# An antibody Fv against the flagellar secretion chaperone FliS

Target, bacterial FliS: MAFRKKGLASYGEVSIQAGTAYADSVQLIQMLFDGLIDSLSAAEGQVERNEIEAKGQSLSRATRILLGLQGSLDIEKGGEIAANLADLYDYCTRRLMHANLKNDLEAIQEVKRLISEVREAWAQVPELLQQQQVASVG

Starting Fv: VH: QVQLQESGPGLVKPSETLSLTCAVSGYSISSGVNWGWIRQPPGKGLEWIGSILHSGSTIYNPSLKSRVTISVDTSKNQFSLKLSSVTAADTAVYYCAGQGSGDLTFSNWGQGTLVTVSS VL: QSVLTQPPSVSAAPGQKVTISCSGSSSNIGLFFVSWYQQLPGTAPKRLIYDDSLRPSGIPDRFSGSKSGTSATLGITGLQTGDEADYYCGTFDLKIPNVFGGGTKLEIK

The predicted pose of the binder on its target:
Amino acid sequence: MAFRKKGLASYGEVSIQAGTAYADSVQLIQMLFDGLIDSLSAAEGQVERNEIEAKGQSLSRATRILLGLQGSLDIEKGGEIAANLADLYDYCTRRLMHANLKNDLEAIQEVKRLISEVREAWAQVPELLQQQQVASVG
Amino acid sequence: QVQLQESGPGLVKPSETLSLTCAVSGYSISSGVNWGWIRQPPGKGLEWIGSILHSGSTIYNPSLKSRVTISVDTSKNQFSLKLSSVTAADTAVYYCAGQGSGDLTFSNWGQGTLVTVSS
Amino acid sequence: QSVLTQPPSVSAAPGQKVTISCSGSSSNIGLFFVSWYQQLPGTAPKRLIYDDSLRPSGIPDRFSGSKSGTSATLGITGLQTGDEADYYCGTFDLKIPNVFGGGTKLEIK
């Protein structure tokens, strides 16, 4: 697993560093995570219902959003965190390509879990950045 | 069948605040959909103003960000737009629209309301 | 100036076909999906295409969409006089999250 939390203090630092890993706004990235999770959830249900054409469309959307997330990364500012996220998104893309070819429900669910962990950490970034700014000033 | 309807003053004086409300019917505004405002100056194209995400966060067109506030009133199933310090350049038809959280496109549009900025 | 570039107008006779182009960049069309909207005279926009090529329910298959690189195309076959409208492409952009093209007026002659 390319992304992992190690504890409360380490979690705070990782979340703040993750916020600097992207060139784009926190809200734009949140929209992309929401759309990715929605697309994966649709694909999950479509595989369960054997809706193969619809599943391919949903996984194509998920893959395109992953490329957008990867394209939004700022490697220079984000350093190791941006590089780890890029590796994670590349892994997820390969897993979804496999899932699309094999109708592999477990692969879809794996990617959904991984992205959900990143999305949860991302949702805390505005609060953590505010806390970091107050601590730096004071 | 989701329906959106804009309302608000059709005439606003320069330097004042344009204020519009979008009433949503046939669908709960607190569901997992985003909500947006788009405007169109007479005879011109569409310009996205901003959206409020189902999480409650807002995202605005950078060209308008300093003057825009979008908010939601879940008790009335409505969302609103405020645009401060208006000028004649803000004269436009204002549309509200639903924005899908998955496809991120504007699927349901209100009828639009013309707001004229004039002395 | 629109982030997405469309021709200002196109024209064709009834029954013919037409294409409307939308040119963007690697920060928008190159990364994200394209949608198309039809605006009949005096009406609100209506979504014709999403996810580059998918039609919402009720949109006839003579409307089609495609994307290649940083450009997208709306195709309309079997043109009818009721197709006379303004057509807009839309997509996400890394700097202006939701962008529209300048619009293309379709004239049926």

The site is mostly helical. A hydrophobic patch of FliS Leu28, Met31 and Leu32 meets heavy Leu53 and Ile59 and light Phe32 and Phe92. FliS Arg61 and Arg64 pair with light Asp51 and Asp52, while FliS Asp38 hydrogen-bonds to heavy Ser101.

Every structure here is predicted, and every change in binding is a computational model's judgment rather than a measurement. Numbering runs sequentially along each chain. Antibody residues are marked heavy or light, and all others belong to FliS.

## The light chain loops and CDR-H3

Round 1 changes light phenylalanine 92 to glutamate in CDR-L3, and the model finds the result less likely to bind. The glutamate still lies against Leu28 and Met31, but a carboxylate probably suits these hydrophobic neighbors poorly. Heavy Leu53 and Ile59 also lose Met31, though heavy Asp103 gains a salt bridge to Arg61. The starting sequence remains the working design.

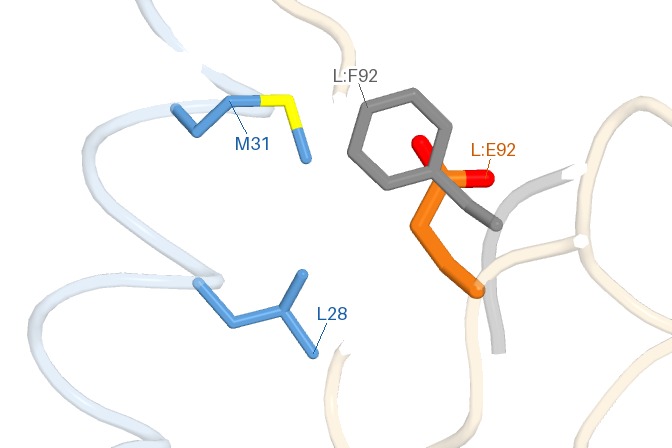
Light phenylalanine 92 to glutamate beside Leu28 and Met31, with the old side chain gray, the new one orange and target residues blue. Each close-up shows one of several predicted models, with close polar atoms joined by dashes; the discussion ignores those that don't recur across predictions.

Round 2 takes light leucine 31 to threonine in CDR-L1. This variant is more likely to bind, by the model, and becomes the working design. Both side chains only graze Arg64, Leu67 and Gly68, so the contacts do not explain the gain.

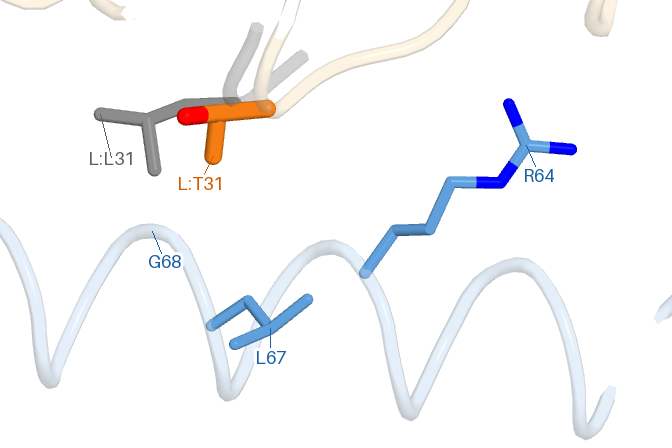
Light leucine 31 to threonine, with Arg64, Leu67 and Gly68.

Round 3 combines heavy aspartate 103 to proline, light aspartate 51 to asparagine and light phenylalanine 92 to valine. The model rates it far less likely to bind, and it is dropped. No reliable complex is predicted, so the new contacts are unknown. The substitutions constrain the CDR-H3 backbone, neutralize the CDR-L2 partner of Arg61 and remove a ring from the hydrophobic patch, any of which could matter.

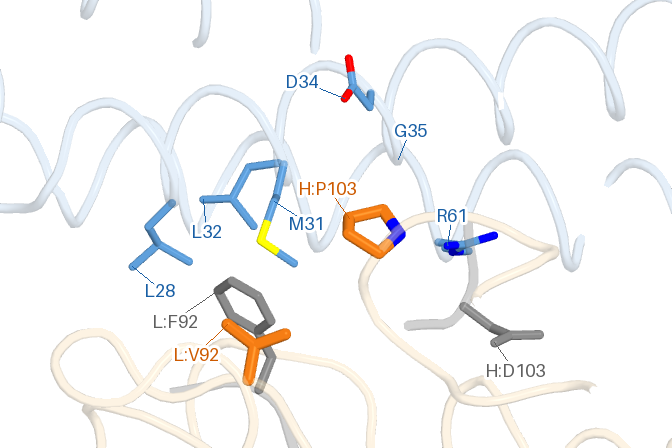
Light phenylalanine 92 to valine and heavy aspartate 103 to proline, with Leu28, Met31, Leu32, Asp34, Gly35 and Arg61.

Round 4 changes heavy aspartate 103 to valine, light phenylalanine 32 to methionine and light aspartate 52 to arginine. Binding becomes far less likely in the model, and the working design stands. The valine rests against Arg61, but the methionine only brushes Leu32 and Gly68, where the ring sat firmly. Light Arg52 replaces a salt bridge to Arg64 with a like charge, plausibly a cost even though light Asp51 picks up that pairing.

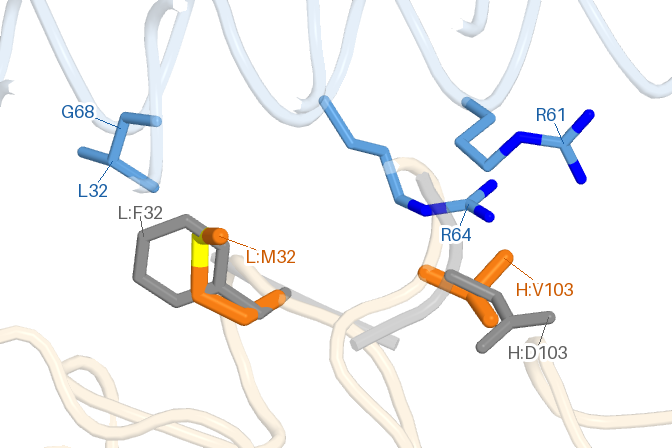
Light phenylalanine 32 to methionine and heavy aspartate 103 to valine, with Leu32, Arg61, Arg64 and Gly68.

## CDR-H2 and CDR-L1

In round 5, heavy leucine 53 to isoleucine leaves the design about as likely to bind, by the model, and is not kept. This CDR-H2 position holds on to Met31 and trades Gln30 for Gln27, suggesting that either aliphatic shape serves.

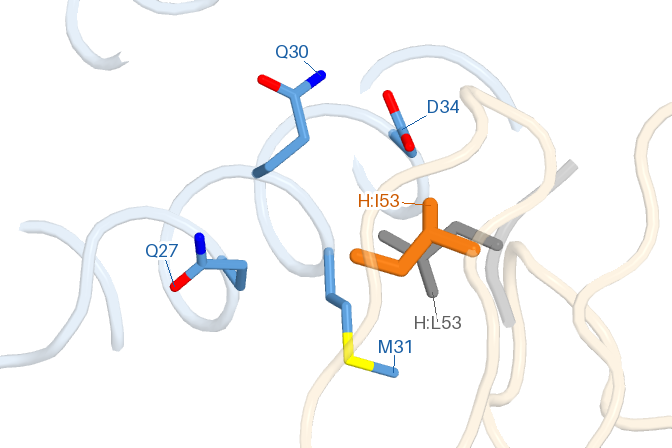
Heavy leucine 53 to isoleucine, with Gln27, Gln30, Met31 and Asp34.

Round 6 changes the neighboring heavy histidine 54 to arginine, which the model makes more likely to bind. The histidine hardly reaches Asp34, whereas the arginine lies against it and forms salt bridges with Asp34 and Asp38. A long, positive side chain suits this acidic pair, apparently enough to offset the nearby Arg119. The substitution joins the working design.

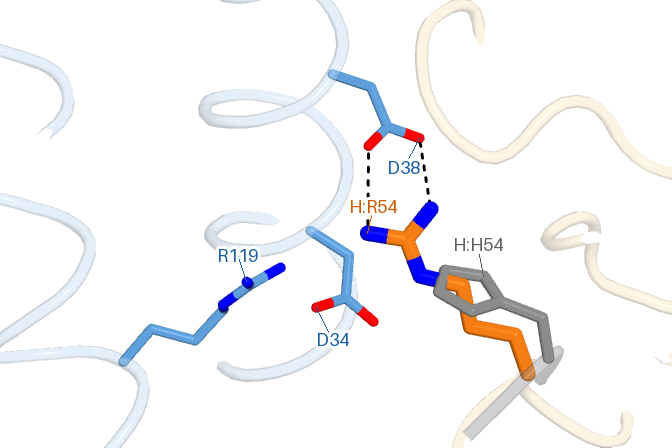
Heavy histidine 54 to arginine, with Asp34, Asp38 and Arg119.

Round 7, light phenylalanine 32 to glutamate in CDR-L1, gives a design far less likely to bind, by the model. Packing against Leu32 and Gly68 dwindles to a faint touch on Gly68, and a backbone hydrogen bond to Arg64 disappears. Glycine, having no side chain, leaves a flat spot on the helix that a ring probably covers better than a flexible acid. The phenylalanine stays.

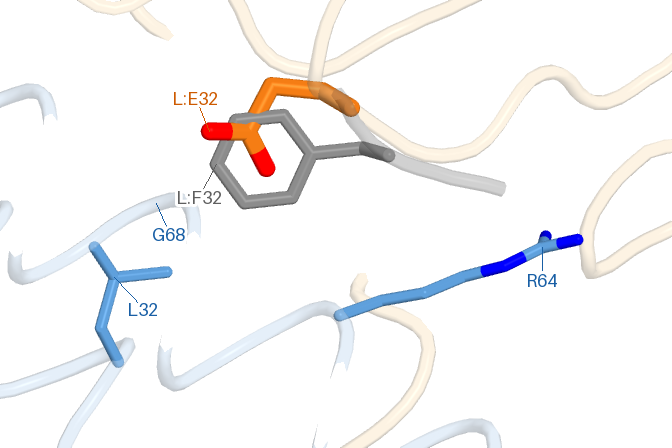
Light phenylalanine 32 to glutamate, with Leu32, Arg64 and Gly68.

## CDR-H3 and the surrounding loops

Round 8 brings together heavy serine 101 to arginine, light threonine 31 to aspartate and light phenylalanine 92 to serine. The variant is far less likely to bind in the model and is set aside. In CDR-H3, heavy Arg101 forms a salt bridge with Asp38, but heavy Arg54 loses its own, as though the two compete. Light Asp31 gives up packing on Leu67, and light Ser92 keeps Leu28 without Met31 or Leu32. The loss cannot be assigned to one substitution.

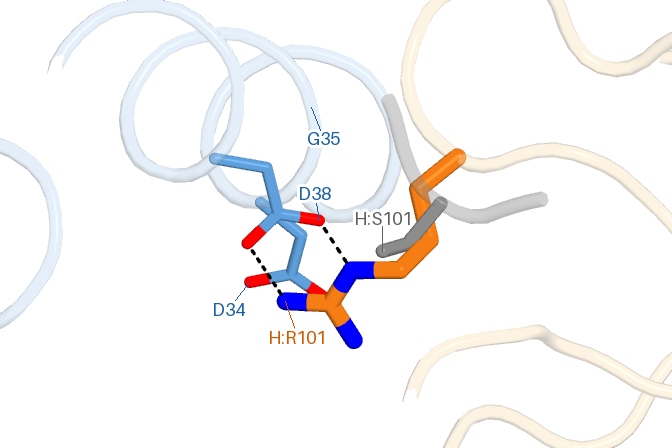
Heavy serine 101 to arginine, with Asp34, Gly35 and Asp38.

Round 9 changes heavy tyrosine 60 to arginine in CDR-H2, and the modelled likelihood of binding is essentially unchanged. The tyrosine has no stable contact, while the arginine position gains a salt bridge to Asp24 and backbone hydrogen bonds to Tyr22 and Asp24. Meanwhile heavy Ser101 loses its backbone bond to Gly35 and light Phe33 leaves Ile65, which may cancel the benefit. The tyrosine is retained.

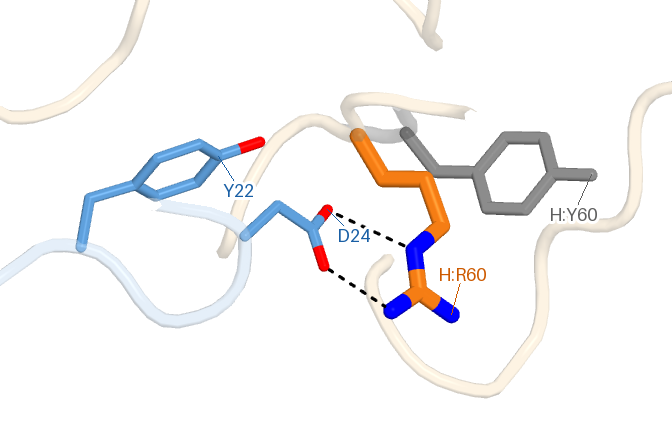
Heavy tyrosine 60 to arginine, with Tyr22 and Asp24.

Round 10 makes three heavy substitutions: leucine 53 to arginine, serine 101 to glutamine and leucine 104 to isoleucine. By the model, this design is far less likely to bind, and none is kept. The antibody shifts on the target, with heavy Ile104 now against Ile65. Heavy Arg53 trades Met31 for a salt bridge to Asp34, and heavy Gln101 loses the serine's hydrogen bonds to Gly35 and Asp38. The new charge pair seems a poor exchange for the original fit.

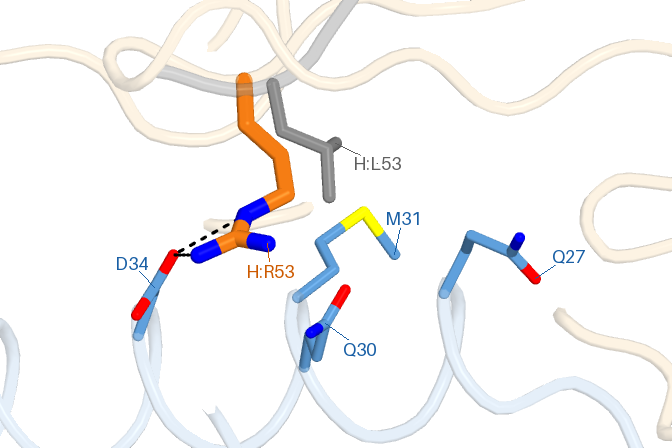
Heavy leucine 53 to arginine, with Gln27, Gln30, Met31 and Asp34.

Round 11 changes heavy glycine 102 to serine, light phenylalanine 33 to methionine and light proline 97 to alanine. The combination is more likely to bind, by the model, and becomes the working design. Where the CDR-H3 glycine merely skims the surface, the serine fits against Asp38 and Arg61 and hydrogen-bonds to Arg61. Light Met33 keeps Arg61 and Arg64 but loses Ile65, and light Ala97 eases off Leu28. The serine offers the clearest new contacts, though it is not tested alone.

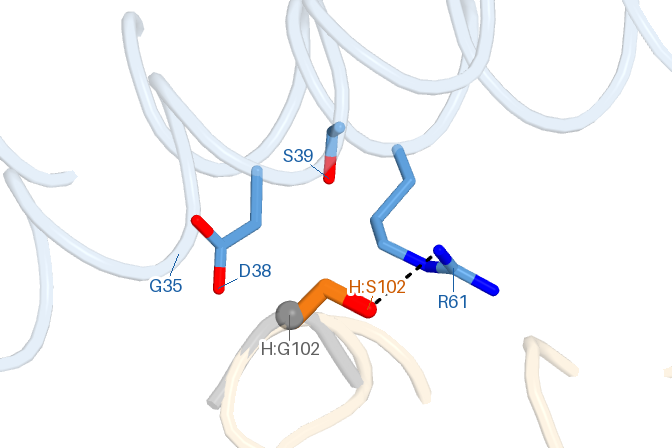
Heavy glycine 102 to serine, with Gly35, Asp38, Ser39 and Arg61.

## The hydrophobic patch and its charged borders

Round 12 alters CDR-L3 with light aspartate 93 to methionine, leucine 94 to asparagine and alanine 97 to phenylalanine. The model considers it less likely to bind, so it is discarded. Light Met93 finds no lasting partner, light Asn94 leaves Gly68 to hydrogen-bond with Asp24 and Ser72, and light Phe97 presses on Leu28. Heavy Ile59 loses Leu28 and light Phe32 loses Leu32, so the new contacts may displace more useful ones.

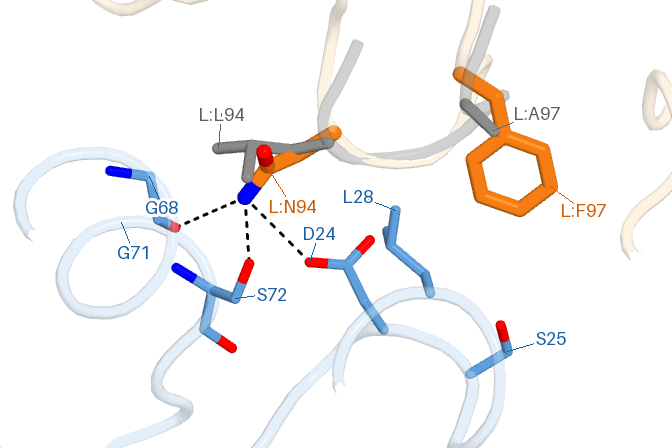
Light leucine 94 to asparagine and alanine 97 to phenylalanine, with Asp24, Ser25, Leu28, Gly68, Gly71 and Ser72.

Round 13 tries heavy arginine 54 to tyrosine, heavy serine 102 to alanine and light threonine 31 back to leucine. Binding is less likely, by the model, and the working design is unchanged. The tyrosine covers Asp34 and Asp38 but offers a hydrogen bond in place of a salt bridge. The alanine keeps the serine's packing without its bond to Arg61, while the leucine settles against Leu67. Weaker polar pairing may contribute, as may the reversal of round 2.

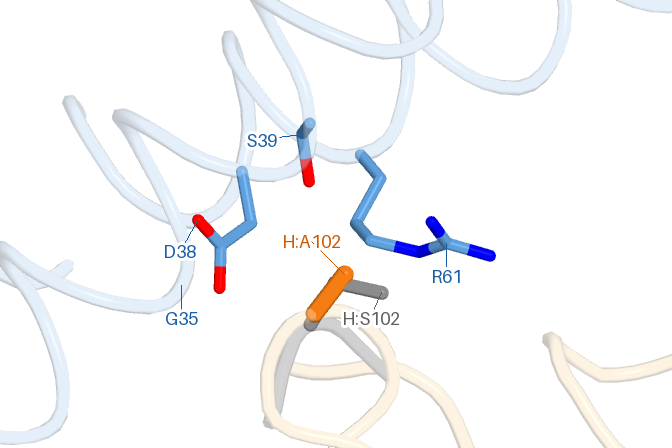
Heavy serine 102 to alanine, with Gly35, Asp38, Ser39 and Arg61.

Round 14 changes heavy leucine 53 to tyrosine, heavy isoleucine 59 to histidine and light tyrosine 50 to glutamate. The model judges it far less likely to bind, and it goes no further. Heavy Tyr53 keeps Met31, and light Glu50, in the framework, adds a salt bridge to Arg61. In CDR-H2, heavy His59 retains Leu28 but loses Gln27 and Met31, and this thinner hydrophobic cover is one possible cause.

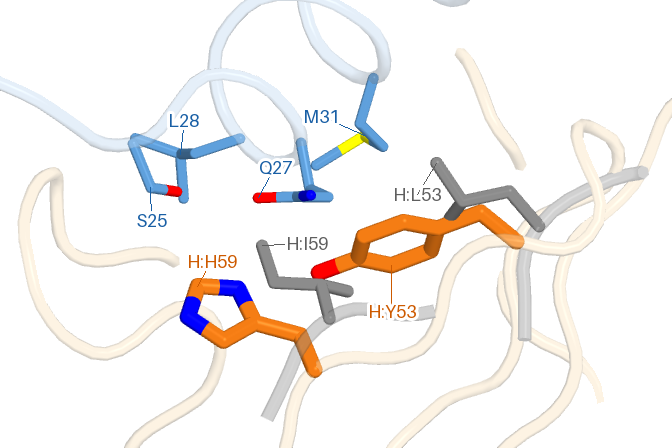
Heavy isoleucine 59 to histidine and leucine 53 to tyrosine, with Ser25, Gln27, Leu28 and Met31.

With round 15, heavy glutamine 99 to tyrosine in CDR-H3, the design is neither more nor less likely to bind in the model. The ring turns a marginal contact with Met31 into real packing, but heavy Ser101 loses its hydrogen bond to Asp38, perhaps an even trade. The glutamine remains.

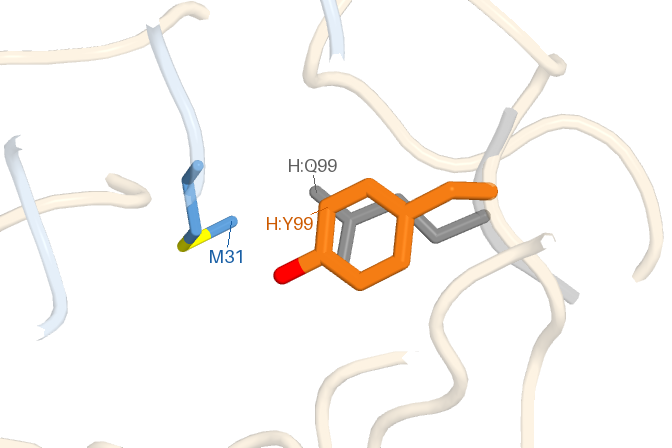
Heavy glutamine 99 to tyrosine, with Met31.

Round 16 takes heavy asparagine 34 to glutamate in CDR-H1, making binding less likely, by the model. Both residues only graze Met31, but heavy Arg54 loses its packing on Asp34, heavy Ser101 its bond to Asp38, and heavy Ser102 its packing on Arg61. The added negative charge may unsettle the loops facing the acidic pair. It is not adopted.

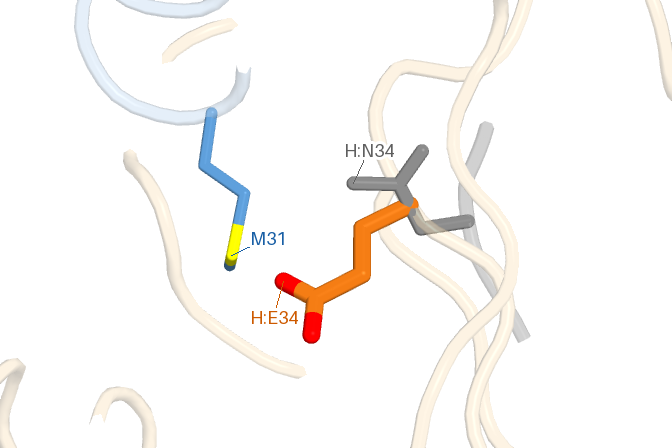
Heavy asparagine 34 to glutamate, with Met31.

Round 17 combines heavy isoleucine 59 to histidine, light tyrosine 50 to tryptophan and light aspartate 52 to tyrosine. This variant is far less likely to bind, by the model, and is rejected. The histidine keeps Gln27 and Met31 and bonds to the Gln27 backbone, but loses Leu28. The tryptophan lies against Arg61, and light Tyr52 replaces the Arg64 salt bridge with packing alone. These losses echo rounds 14 and 4, though neither is isolated.

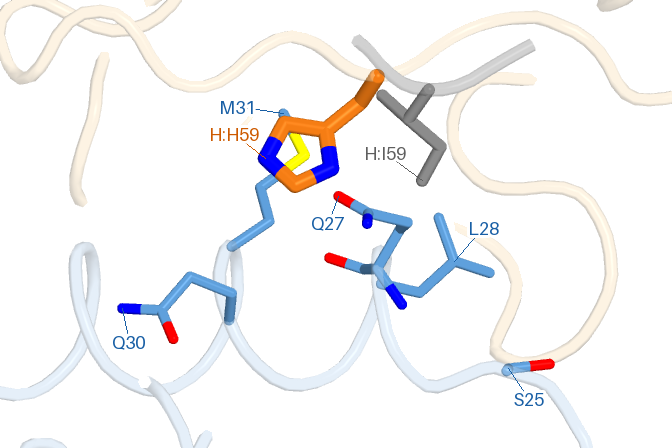
Heavy isoleucine 59 to histidine, with Ser25, Gln27, Leu28, Gln30 and Met31.

## The whole interface

The best design is the one from round 11, carrying heavy Arg54 and Ser102 with light Thr31, Met33 and Ala97. By the model, it is far more likely to bind than the starting Fv, and its interface is predicted with confidence.

Final Fv: VH: QVQLQESGPGLVKPSETLSLTCAVSGYSISSGVNWGWIRQPPGKGLEWIGSILRSGSTIYNPSLKSRVTISVDTSKNQFSLKLSSVTAADTAVYYCAGQGSSDLTFSNWGQGTLVTVSS VL: QSVLTQPPSVSAAPGQKVTISCSGSSSNIGTFMVSWYQQLPGTAPKRLIYDDSLRPSGIPDRFSGSKSGTSATLGITGLQTGDEADYYCGTFDLKIANVFGGGTKLEIK

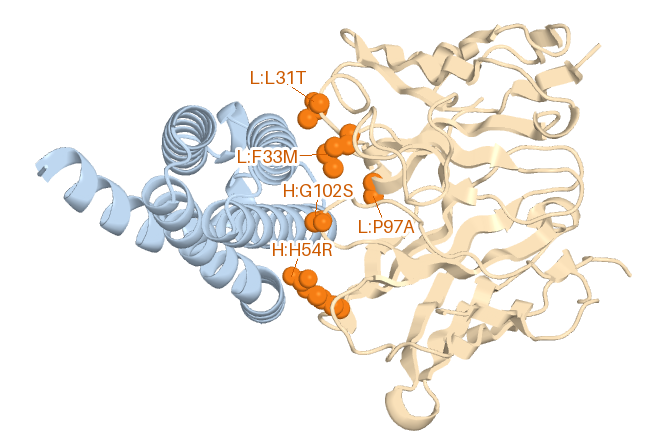
The final complex, with FliS pale blue, the Fv pale orange and side chains that differ from the start as orange spheres.

The predictions favor hydrophobic cover over Leu28, Met31 and Leu32: phenylalanine at light 32 and 92, isoleucine at heavy 59, and leucine or isoleucine at heavy 53. Around that core they favor matched charges, with arginine at heavy 54 facing Asp34 and Asp38, and aspartates at light 51 and 52 facing Arg61 and Arg64. Small hydroxyl side chains at heavy 101 and 102 supply hydrogen bonds to Asp38 and Arg61, and threonine is preferred to leucine at light 31.

The clearest substitutions to avoid are glutamates at light 32, light 92 and heavy 34. Replacing light Asp52 or heavy Ile59 also looks risky, although that evidence comes only from combined substitutions. In these predictions, an extra salt bridge or ring tends to bring no benefit when it costs contacts already in place.